Engineer: An arginine stands out beside a largely nonpolar patch on our target, U-box domain-containing protein 4 from Mesangiospermae.

The target sequence, possibly a single domain, is: MKSLIYVLKKGTETSKQNAACALLSLTLVEENKTSIRASRAIPPLVSLLLNGSSRGKNDALTTLYKLCSLRQNKERAMSAGAVKPLVKLVAEQGSSMAEKTMVVLNNLVGIQEGKDTIVEEGGIAALVEAIDGSINGKEFAVLTLLQLCVDSIRNIGFLVRGDGIPPLVALSQTGSVRVKHKVSQIKPHFFCE

The starting minibinder, 63 residues long, is: MTREEYRRLRRRIDEAADDGSMVNAARLLEILIQVVSEPDDPYARELRDYAADILFRWAEEGR

Structure prediction before any mutation:
């Protein structure tokens, strides 16, 4: 573990990519102890996500995708500044990484600090733009928007101002059965509260 | 949309703008969802902007 983290911090671009792949391979053996010990690799993985080549970004994203299933690692990723490069990647239409990126953002939105940071980085506008994409991942964009808005009048304001309502209605009519179901959950259905 | 429809929907928004509760925010969203038009419809755009201004005002006042 220490050697992989050292290479992620100090290695060449190729060595960082190989270290990210090696770390992913260790976590796919599915040991909770490996994922806990990998928490110290999260800051250099976030740096690779931000600053790496397309391959380096993809390798870092895939490894973070696996590691962020643990709450400790979600919190570490946010503290390392992961939200900014993730929102940027969502905004890049046609990116092959967009689906994984939206899954990672949906994991982070489960934490209040994650909600606040995603909004601060312009994530609502980026997620609304992602809904117009043709690739898988729209359900995660819808879920993330739902969680941002559920208890926040301010975030509802951002959704409305960002023209988020028309594309969500369009998805409720033309999207897959799973996407249509998720979109139908945006409107509160009860009036007694 | 027609100007008559715009006036009716604006009145409904004004009626929902009593206070900055999540119940009234949900009523604003319900109105906007029911009135989906082409993205370039100027009346529909104006209603969305008006509702957003109300929501932001509530966020500043109601906390």
């Amino acid at each position: 573990m220490k050697s992989l983290i050292y290479v992620l911090k100090k290695g060449t671009e190729t060595s960082k990519q190989n270290a990210a792949c090696a770390l992913l391979s260790l976590t796919l053996v599915e040991e909770n102890k490996t994922s806990i010990r990998a928490s110290r690799a999260i800051p250099p993985l976030v740096s690779l996500l931000l600053n790496g080549s397309s391959r380096g970004k993809n390798d870092a994203l895939t490894t973070l995708y696996k590691l962020c299933s643990l709450r400790q690692n979600k919190e570490r990723a946010m503290s390392a500044g992961a939200v900014k490069p993730l929102v940027k990647l969502v905004a890049e239409q046609g990116s092959s990484m967009a689906e994984k990126t939206m899954v990672v953002l949906n994991n982070l939105v489960g934490i209040q600090e994650g909600k606040d940071t995603i909004v601060e980085e312009g994530g609502i506008a980026a997620l609304v733009e992602a809904i117009d994409g043709s690739i898988n991942g729209k359900e995660f964009a819808v879920l993330t928007l739902l969680q941002l808005c559920v208890d926040s009048i301010r975030n509802i304001g951002f959704l409305v101002r960002g023209d988020g309502i028309p594309p969500l209605v369009a998805l409720s009519q033309t999207g897959s059965v799973r996407v249509k179901h998720k979109v139908s959950q945006i409107k509160p259905h009860f009036f007694c509260e | 949309m027609t100007r008559e429809e715009y006036r009716r929907l604006r009145r409904r928004i004004d009626e929902a703008a009593d206070d900055g509760s999540m119940v009234n925010a949900a009523r604003l969203l319900e109105i906007l969802i029911q009135v989906v038009s082409e993205p370039d419809d100027p009346y529909a755009r104006e209603l969305r902007d008006y509702a957003a201004d109300i929501l932001f005002r509530w966020a500043e006042e109601g906390r």

How do they meet?

Analyst: All structures and binding effects here are computational predictions, with no experimental measurements behind them. That arginine, target Arg161, forms a salt bridge with binder Asp53, while the binder's second and third helices cover target Ile153, Ile156, Val160 and Val169. Each mutant is built on and compared with the baseline, the best design so far.

Engineer: What does p.Ala26Arg do in the binder's second helix?

Analyst: It is predicted to strengthen binding and joins the baseline. Alanine has no lasting contact, whereas arginine forms a salt bridge with target Asp151, hydrogen-bonds to the Val150 backbone and lies against Phe190. Its reach and charge probably suit this edge of the site. Binder Glu60 also pairs with target Arg161.

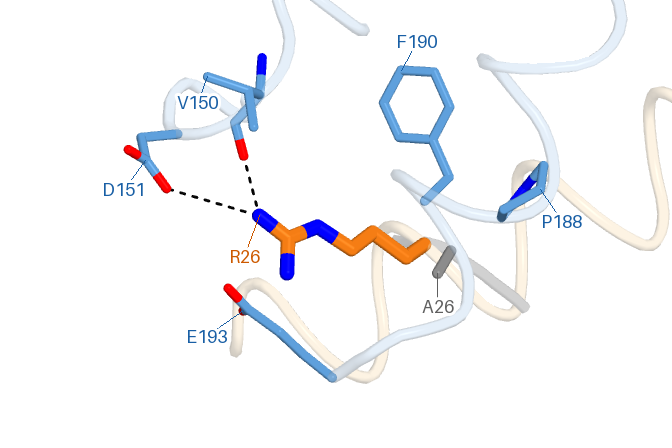
The p.Ala26Arg swap, with the old side chain gray, the new one orange, and target residues including Val150, Asp151 and Phe190 blue. Dashes in these pictures mark polar contacts in a single prediction; the discussion ignores those that don't recur across predictions.

Engineer: And p.Asp40Gly, in a loop?

Analyst: Predicted binding is greatly reduced, so aspartate stays. It has no stable target contact, yet the mutant cannot be placed reliably. Glycine may loosen the loop between the binding helices.

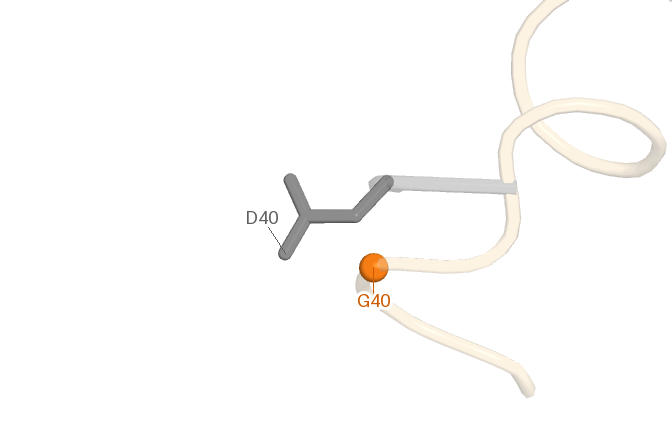
The p.Asp40Gly swap, with no target residue near enough to draw.

Engineer: How does p.Arg48Tyr fare in the third helix?

Analyst: It is computed to be favorable and is kept. Arg48, paired with target Asp163 at the start, has no steady partner in this baseline. Tyrosine grazes target Val160, Ile165 and Pro166. A ring may suit that nonpolar surface better than a charge, though such light contact explains little.

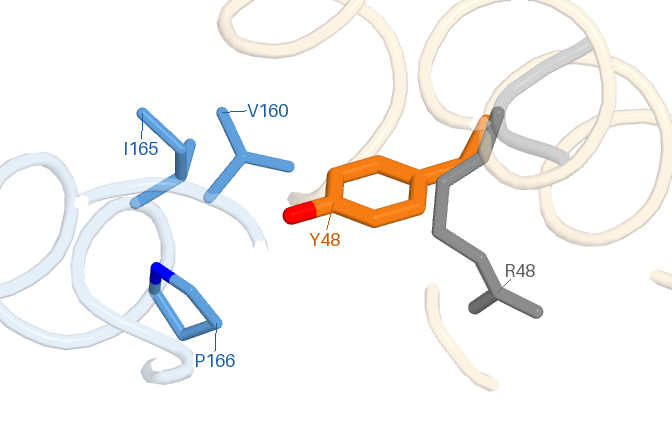
The p.Arg48Tyr swap beside target Val160, Ile165 and Pro166.

Engineer: What about p.Met22Leu, in the second helix?

Analyst: This mutant is predicted to bind worse, and methionine remains. Methionine meets target Asp151 and Ile153, while the shorter, branched leucine retains only Asp151. Binder Leu29 gains contact with target Ile156, however, so the cause is unclear.

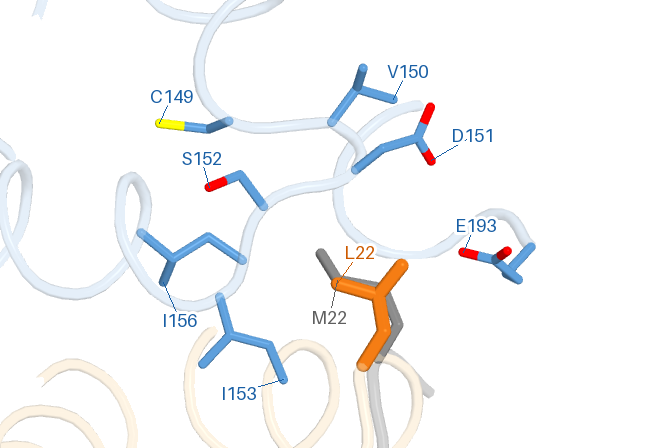
The p.Met22Leu swap near target Asp151, Ser152 and Ile153.

Engineer: Farther along that helix, what comes of p.Ser37Gln?

Analyst: Predicted binding is essentially unchanged, and the baseline stands. Serine has no regular partner; the longer glutamine reaches target Val169, but a polar group on that nonpolar side chain seems to add little.

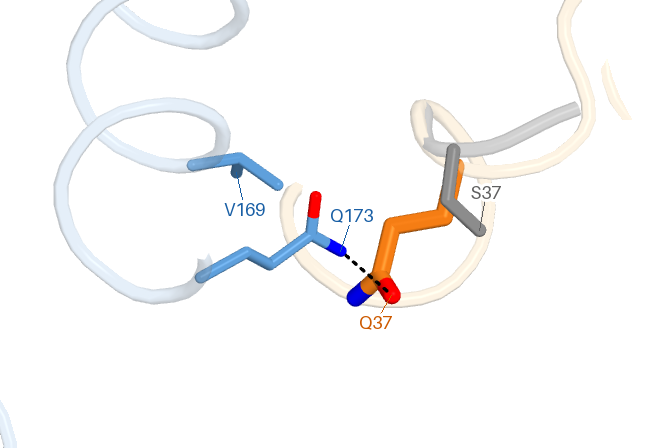
The p.Ser37Gln swap with target Val169 and Gln173.

Engineer: Suppose p.Glu30Ile, p.Val36Ala, p.Ser37Leu and p.Tyr48Val come together?

Analyst: The set is predicted to diminish binding and is dropped. Position 30 loses target Phe191, the smaller Ala36 loses Val169, and Leu37 finds no partner. Val48 rests on target Val160. Despite gains along the third helix, binder Arg26 loses its hydrogen bond and salt bridge. No single swap can be blamed.

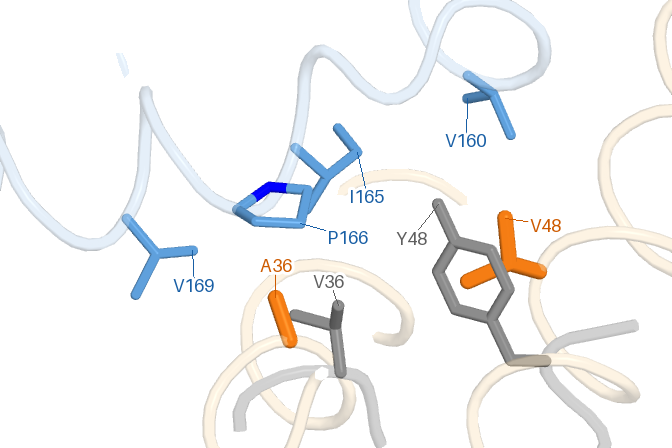
The p.Val36Ala and p.Tyr48Val swaps with target Val160, Ile165, Pro166 and Val169.

Engineer: What happens with p.Ala59Glu, late in the third helix?

Analyst: It is computed to be about neutral and is not adopted. Alanine skims target Ile153, Arg154 and Gly157. Glutamate settles against Arg154, Gly157 and Phe158 and forms a salt bridge with Arg161. The cost of taking water from the charges may offset the gain.

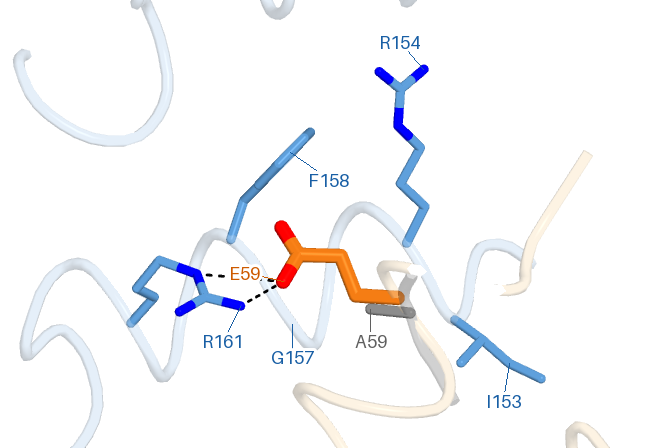
The p.Ala59Glu swap near target Arg154, Gly157, Phe158 and Arg161.

Engineer: How about p.Ile33Ala, p.Tyr48Ile, p.Phe56Gln and p.Arg63Tyr combined?

Analyst: That mutant is predicted to bind far worse, so none is kept. Ile33 sits against target Val169, which alanine only brushes. Position 56 trades aromatic packing against target Val160 and Arg161 for a hydrogen bond to Arg161. Binder Ile48 and Tyr63 make only glancing contact, and Glu60 loses its salt bridge. Reduced nonpolar burial is a plausible shared cause.

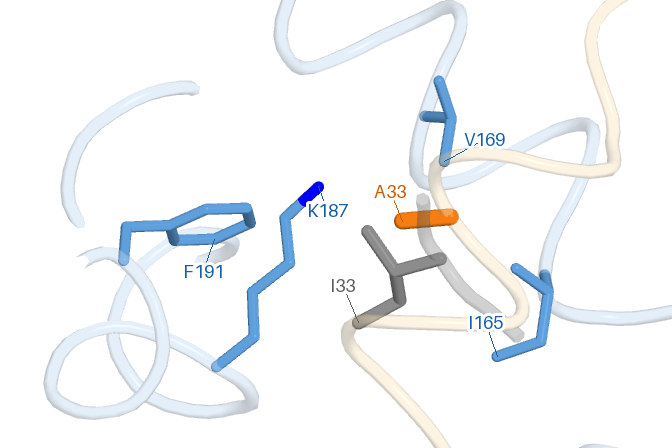
The p.Ile33Ala swap with target Ile165, Val169, Lys187 and Phe191.

Engineer: And p.Ser21Asp in a loop, with p.Ala52Leu, p.Phe56Arg and p.Ala59Pro in the third helix?

Analyst: Together they are computed to be highly unfavorable, leaving the baseline intact. No dependable bound arrangement emerges. Phe56 normally covers target Val160 and Arg161, while the other replaced residues make light contact. An arginine there might repel Arg161, and proline might disturb the helix, but these effects cannot be separated.

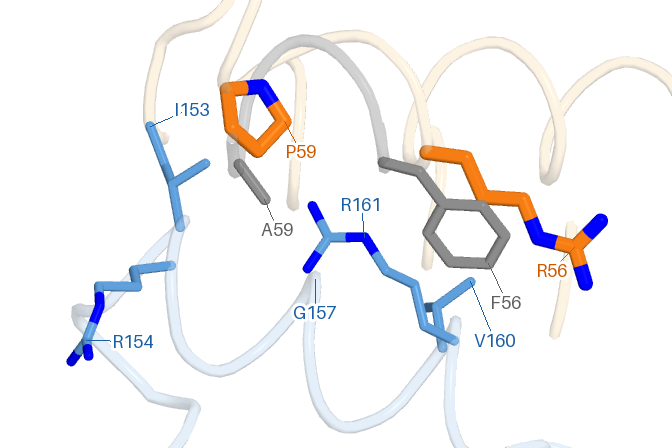
The p.Phe56Arg and p.Ala59Pro swaps near target Gly157, Val160 and Arg161.

Engineer: What of p.Ile33Met in the second helix, with p.Ala52Ser, p.Leu55Pro and p.Ala59Met in the third?

Analyst: This combination is predicted to boost binding, and all four swaps enter the baseline. Where Ile33 meets target Val169, the longer, flexible methionine also reaches Leu146 and Leu168. Ser52 sits closer against target Val160 than alanine does. Pro55 keeps leucine's contact with target Ile156 and adds Ile153 and Gly157, although proline usually strains a helix. Met59 merely grazes target Arg161.

The binder also shifts. Its Ala25 now meets target Asp151 and Ser152, and its Arg26 bonds to target Val150 backbone to backbone, while Arg26 and Leu29 leave target Phe190. Better nonpolar fit may explain the gain, but no swap earns the credit alone.

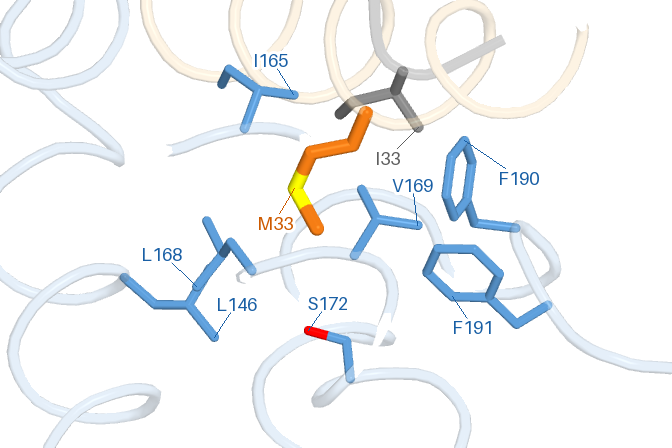
The p.Ile33Met swap among target Leu146, Ile165, Leu168 and Val169.

Engineer: Back in the second helix, what does p.Glu30Asp do?

Analyst: It is predicted to weaken binding sharply, so glutamate stays. Glutamate lies against target Lys187; aspartate has the same charge but holds no contact, perhaps because it is shorter. The binder moves, losing the new Ala25 contacts and the Arg26 backbone bond, although its Met22 gains target Ile153 and its Leu32 gains Val160.

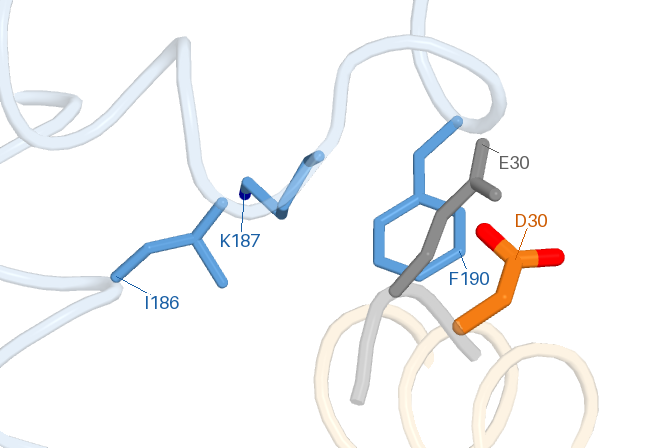
The p.Glu30Asp swap with target Ile186, Lys187 and Phe190.

Engineer: And p.Arg63Gln, at the binder's C terminus?

Analyst: Predicted binding is much reduced, and arginine is retained. Neither side chain holds on to the target, so local contacts do not explain it. The binder again shifts, giving up the same Ala25 contacts and Arg26 backbone bond.

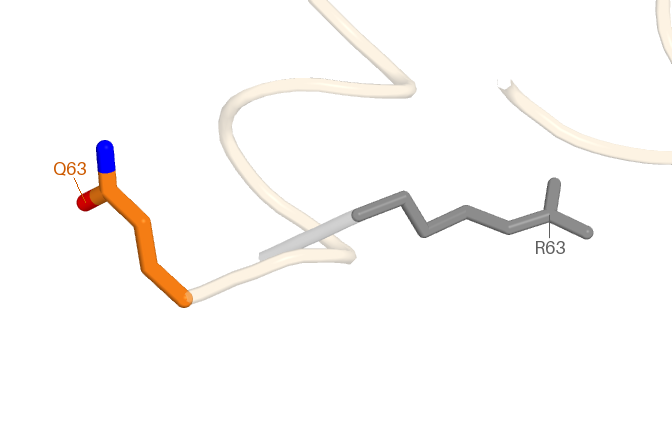
The p.Arg63Gln swap, with the old binder overlaid on the new pose and no target residue close enough to show.

Engineer: How does p.Met22Leu fare on this baseline?

Analyst: Here it is computed to be strongly unfavorable and is discarded. Both side chains meet target Asp151, so the contacts offer no clear reason. Methionine is preferred in both backgrounds.

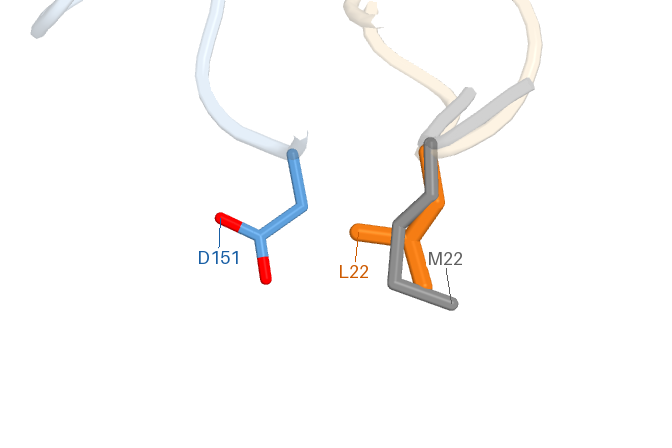
The p.Met22Leu swap beside target Asp151.

Engineer: What about p.Gly20Arg, in the loop before the second helix?

Analyst: The mutant is predicted to bind much worse, so glycine remains. Arginine turns a faint contact with target Ile153 into a fuller one, but the binder shifts. Its Ala25 leaves target Asp151 and Ser152, and its Arg26 exchanges the backbone-to-backbone bond for other hydrogen bonds to target Val150 and Phe190. The loop may need glycine's conformational freedom.

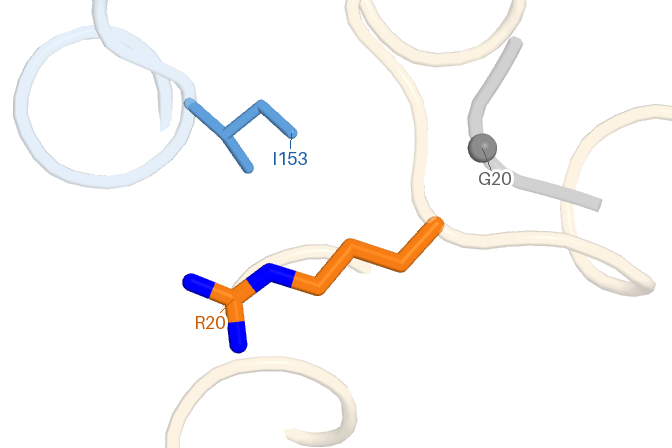
The p.Gly20Arg swap near target Ile153, with the old binder overlaid on the new pose.

Engineer: In the third helix, what follows from p.Tyr48Leu?

Analyst: It is predicted to diminish binding greatly, and tyrosine stays. The ring now rests on target Ile165, whereas leucine meets Pro166. The binder shifts, again losing the Ala25 contacts and Arg26 backbone bond. Nonpolar character alone seems insufficient; the ring's reach may matter.

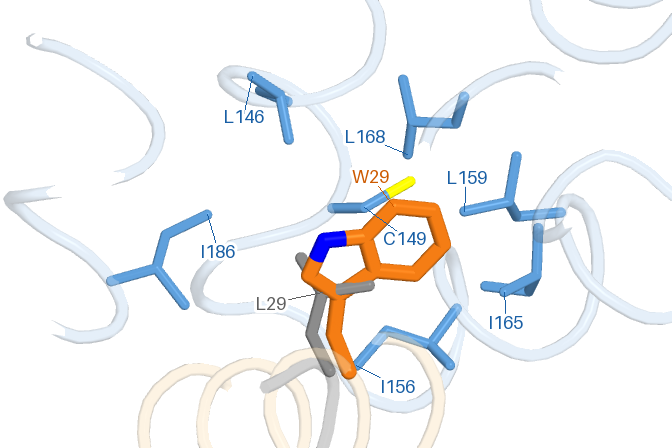
The p.Tyr48Leu swap near target Ile165 and Pro166, with the old binder overlaid on the new pose.

Engineer: What does p.Leu29Trp do in the second helix?

Analyst: Predicted binding is severely reduced, so leucine is kept. This mutant precedes p.Tyr48Leu in the series, and both share the same baseline. Leucine nestles among target Cys149, Val150, Ile156 and Ile186, while the tryptophan mutant has no reliable placement. Its ring is probably too bulky for that hollow.

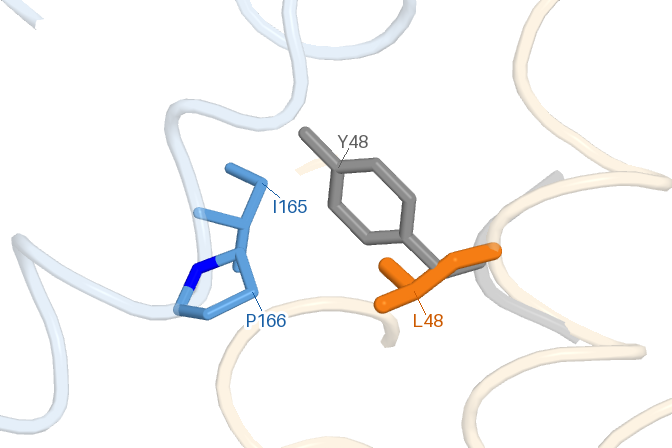
The p.Tyr48Leu swap with target Ile165 and Pro166 appears here, while the preceding close-up actually shows p.Leu29Trp on the earlier pose with target Cys149, Ile156 and Ile186.

Engineer: One turn earlier, how does p.Ala25Lys fare?

Analyst: It is computed to be very unfavorable, and alanine remains. Alanine fits closely against target Asp151, Ser152 and Ile153. With lysine, the binder finds no convincing position, suggesting there is little room for a long, charged side chain, even near an aspartate.

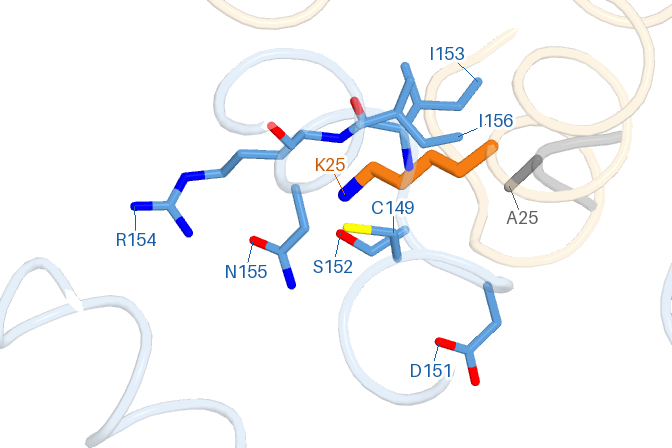
The p.Ala25Lys mutant overlaid on the earlier pose, with target Asp151, Ser152 and Ile153.

Engineer: And p.Ala25Ser, p.Leu29Arg, p.Glu30Asn and p.Gln34Asn, all in that helix?

Analyst: They are predicted to weaken binding drastically and are set aside. The complex is too uncertain to assign new contacts. The swaps alter the close fit of binder Ala25 and Leu29, along with Glu30 and Gln34 beside target Lys187. Burying a charge in place of Leu29 is a likely liability, though it is not isolated here.

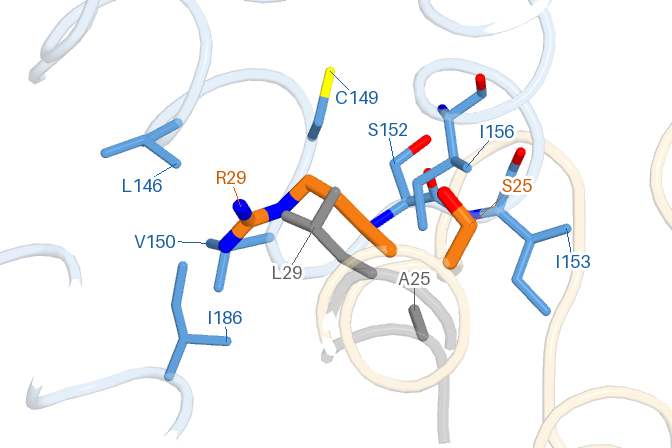
The p.Leu29Arg and p.Ala25Ser swaps overlaid on the earlier pose, with target Cys149, Val150, Ser152, Ile156 and Ile186.

Engineer: Which design comes out best overall?

Analyst: The one carrying p.Ala26Arg, p.Ile33Met, p.Arg48Tyr, p.Ala52Ser, p.Leu55Pro and p.Ala59Met. It is predicted to bind far better than the start, with a confidently modelled interface.

Its sequence is: MTREEYRRLRRRIDEAADDGSMVNARRLLEILMQVVSEPDDPYARELYDYASDIPFRWMEEGR

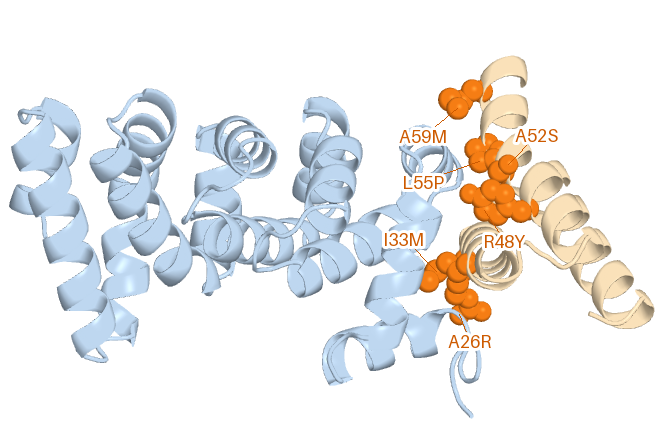
The whole final complex, with the target pale blue, the binder pale orange and side chains differing from the start as orange spheres.

Engineer: So what does this target want from a binder?

Analyst: The predictions favor a closely fitted, mostly nonpolar face. On the binder's second helix, that means methionine at 22, small Ala25 against target Asp151 and Ser152, Arg26 at target Val150, and Leu29 between target Cys149, Ile156 and Ile186. Glu30 reaches target Lys187, while Leu32, Met33 and Val36 cover the patch around target Ile165 and Val169.

On the third helix, they favor aromatic Tyr48 against target Ile165 and Phe56 over target Val160 and Arg161. Binder Met33, Ser52, Pro55 and Met59 are supported only as a group.

They disfavor bulk or charge at binder positions 25 and 29, a shorter acid at 30, and leucine at 22 or 48. Binder Gly20, Asp40 and Arg63 are best retained despite having little or no target contact, and an added contact, even a salt bridge to target Arg161, need not improve predicted binding.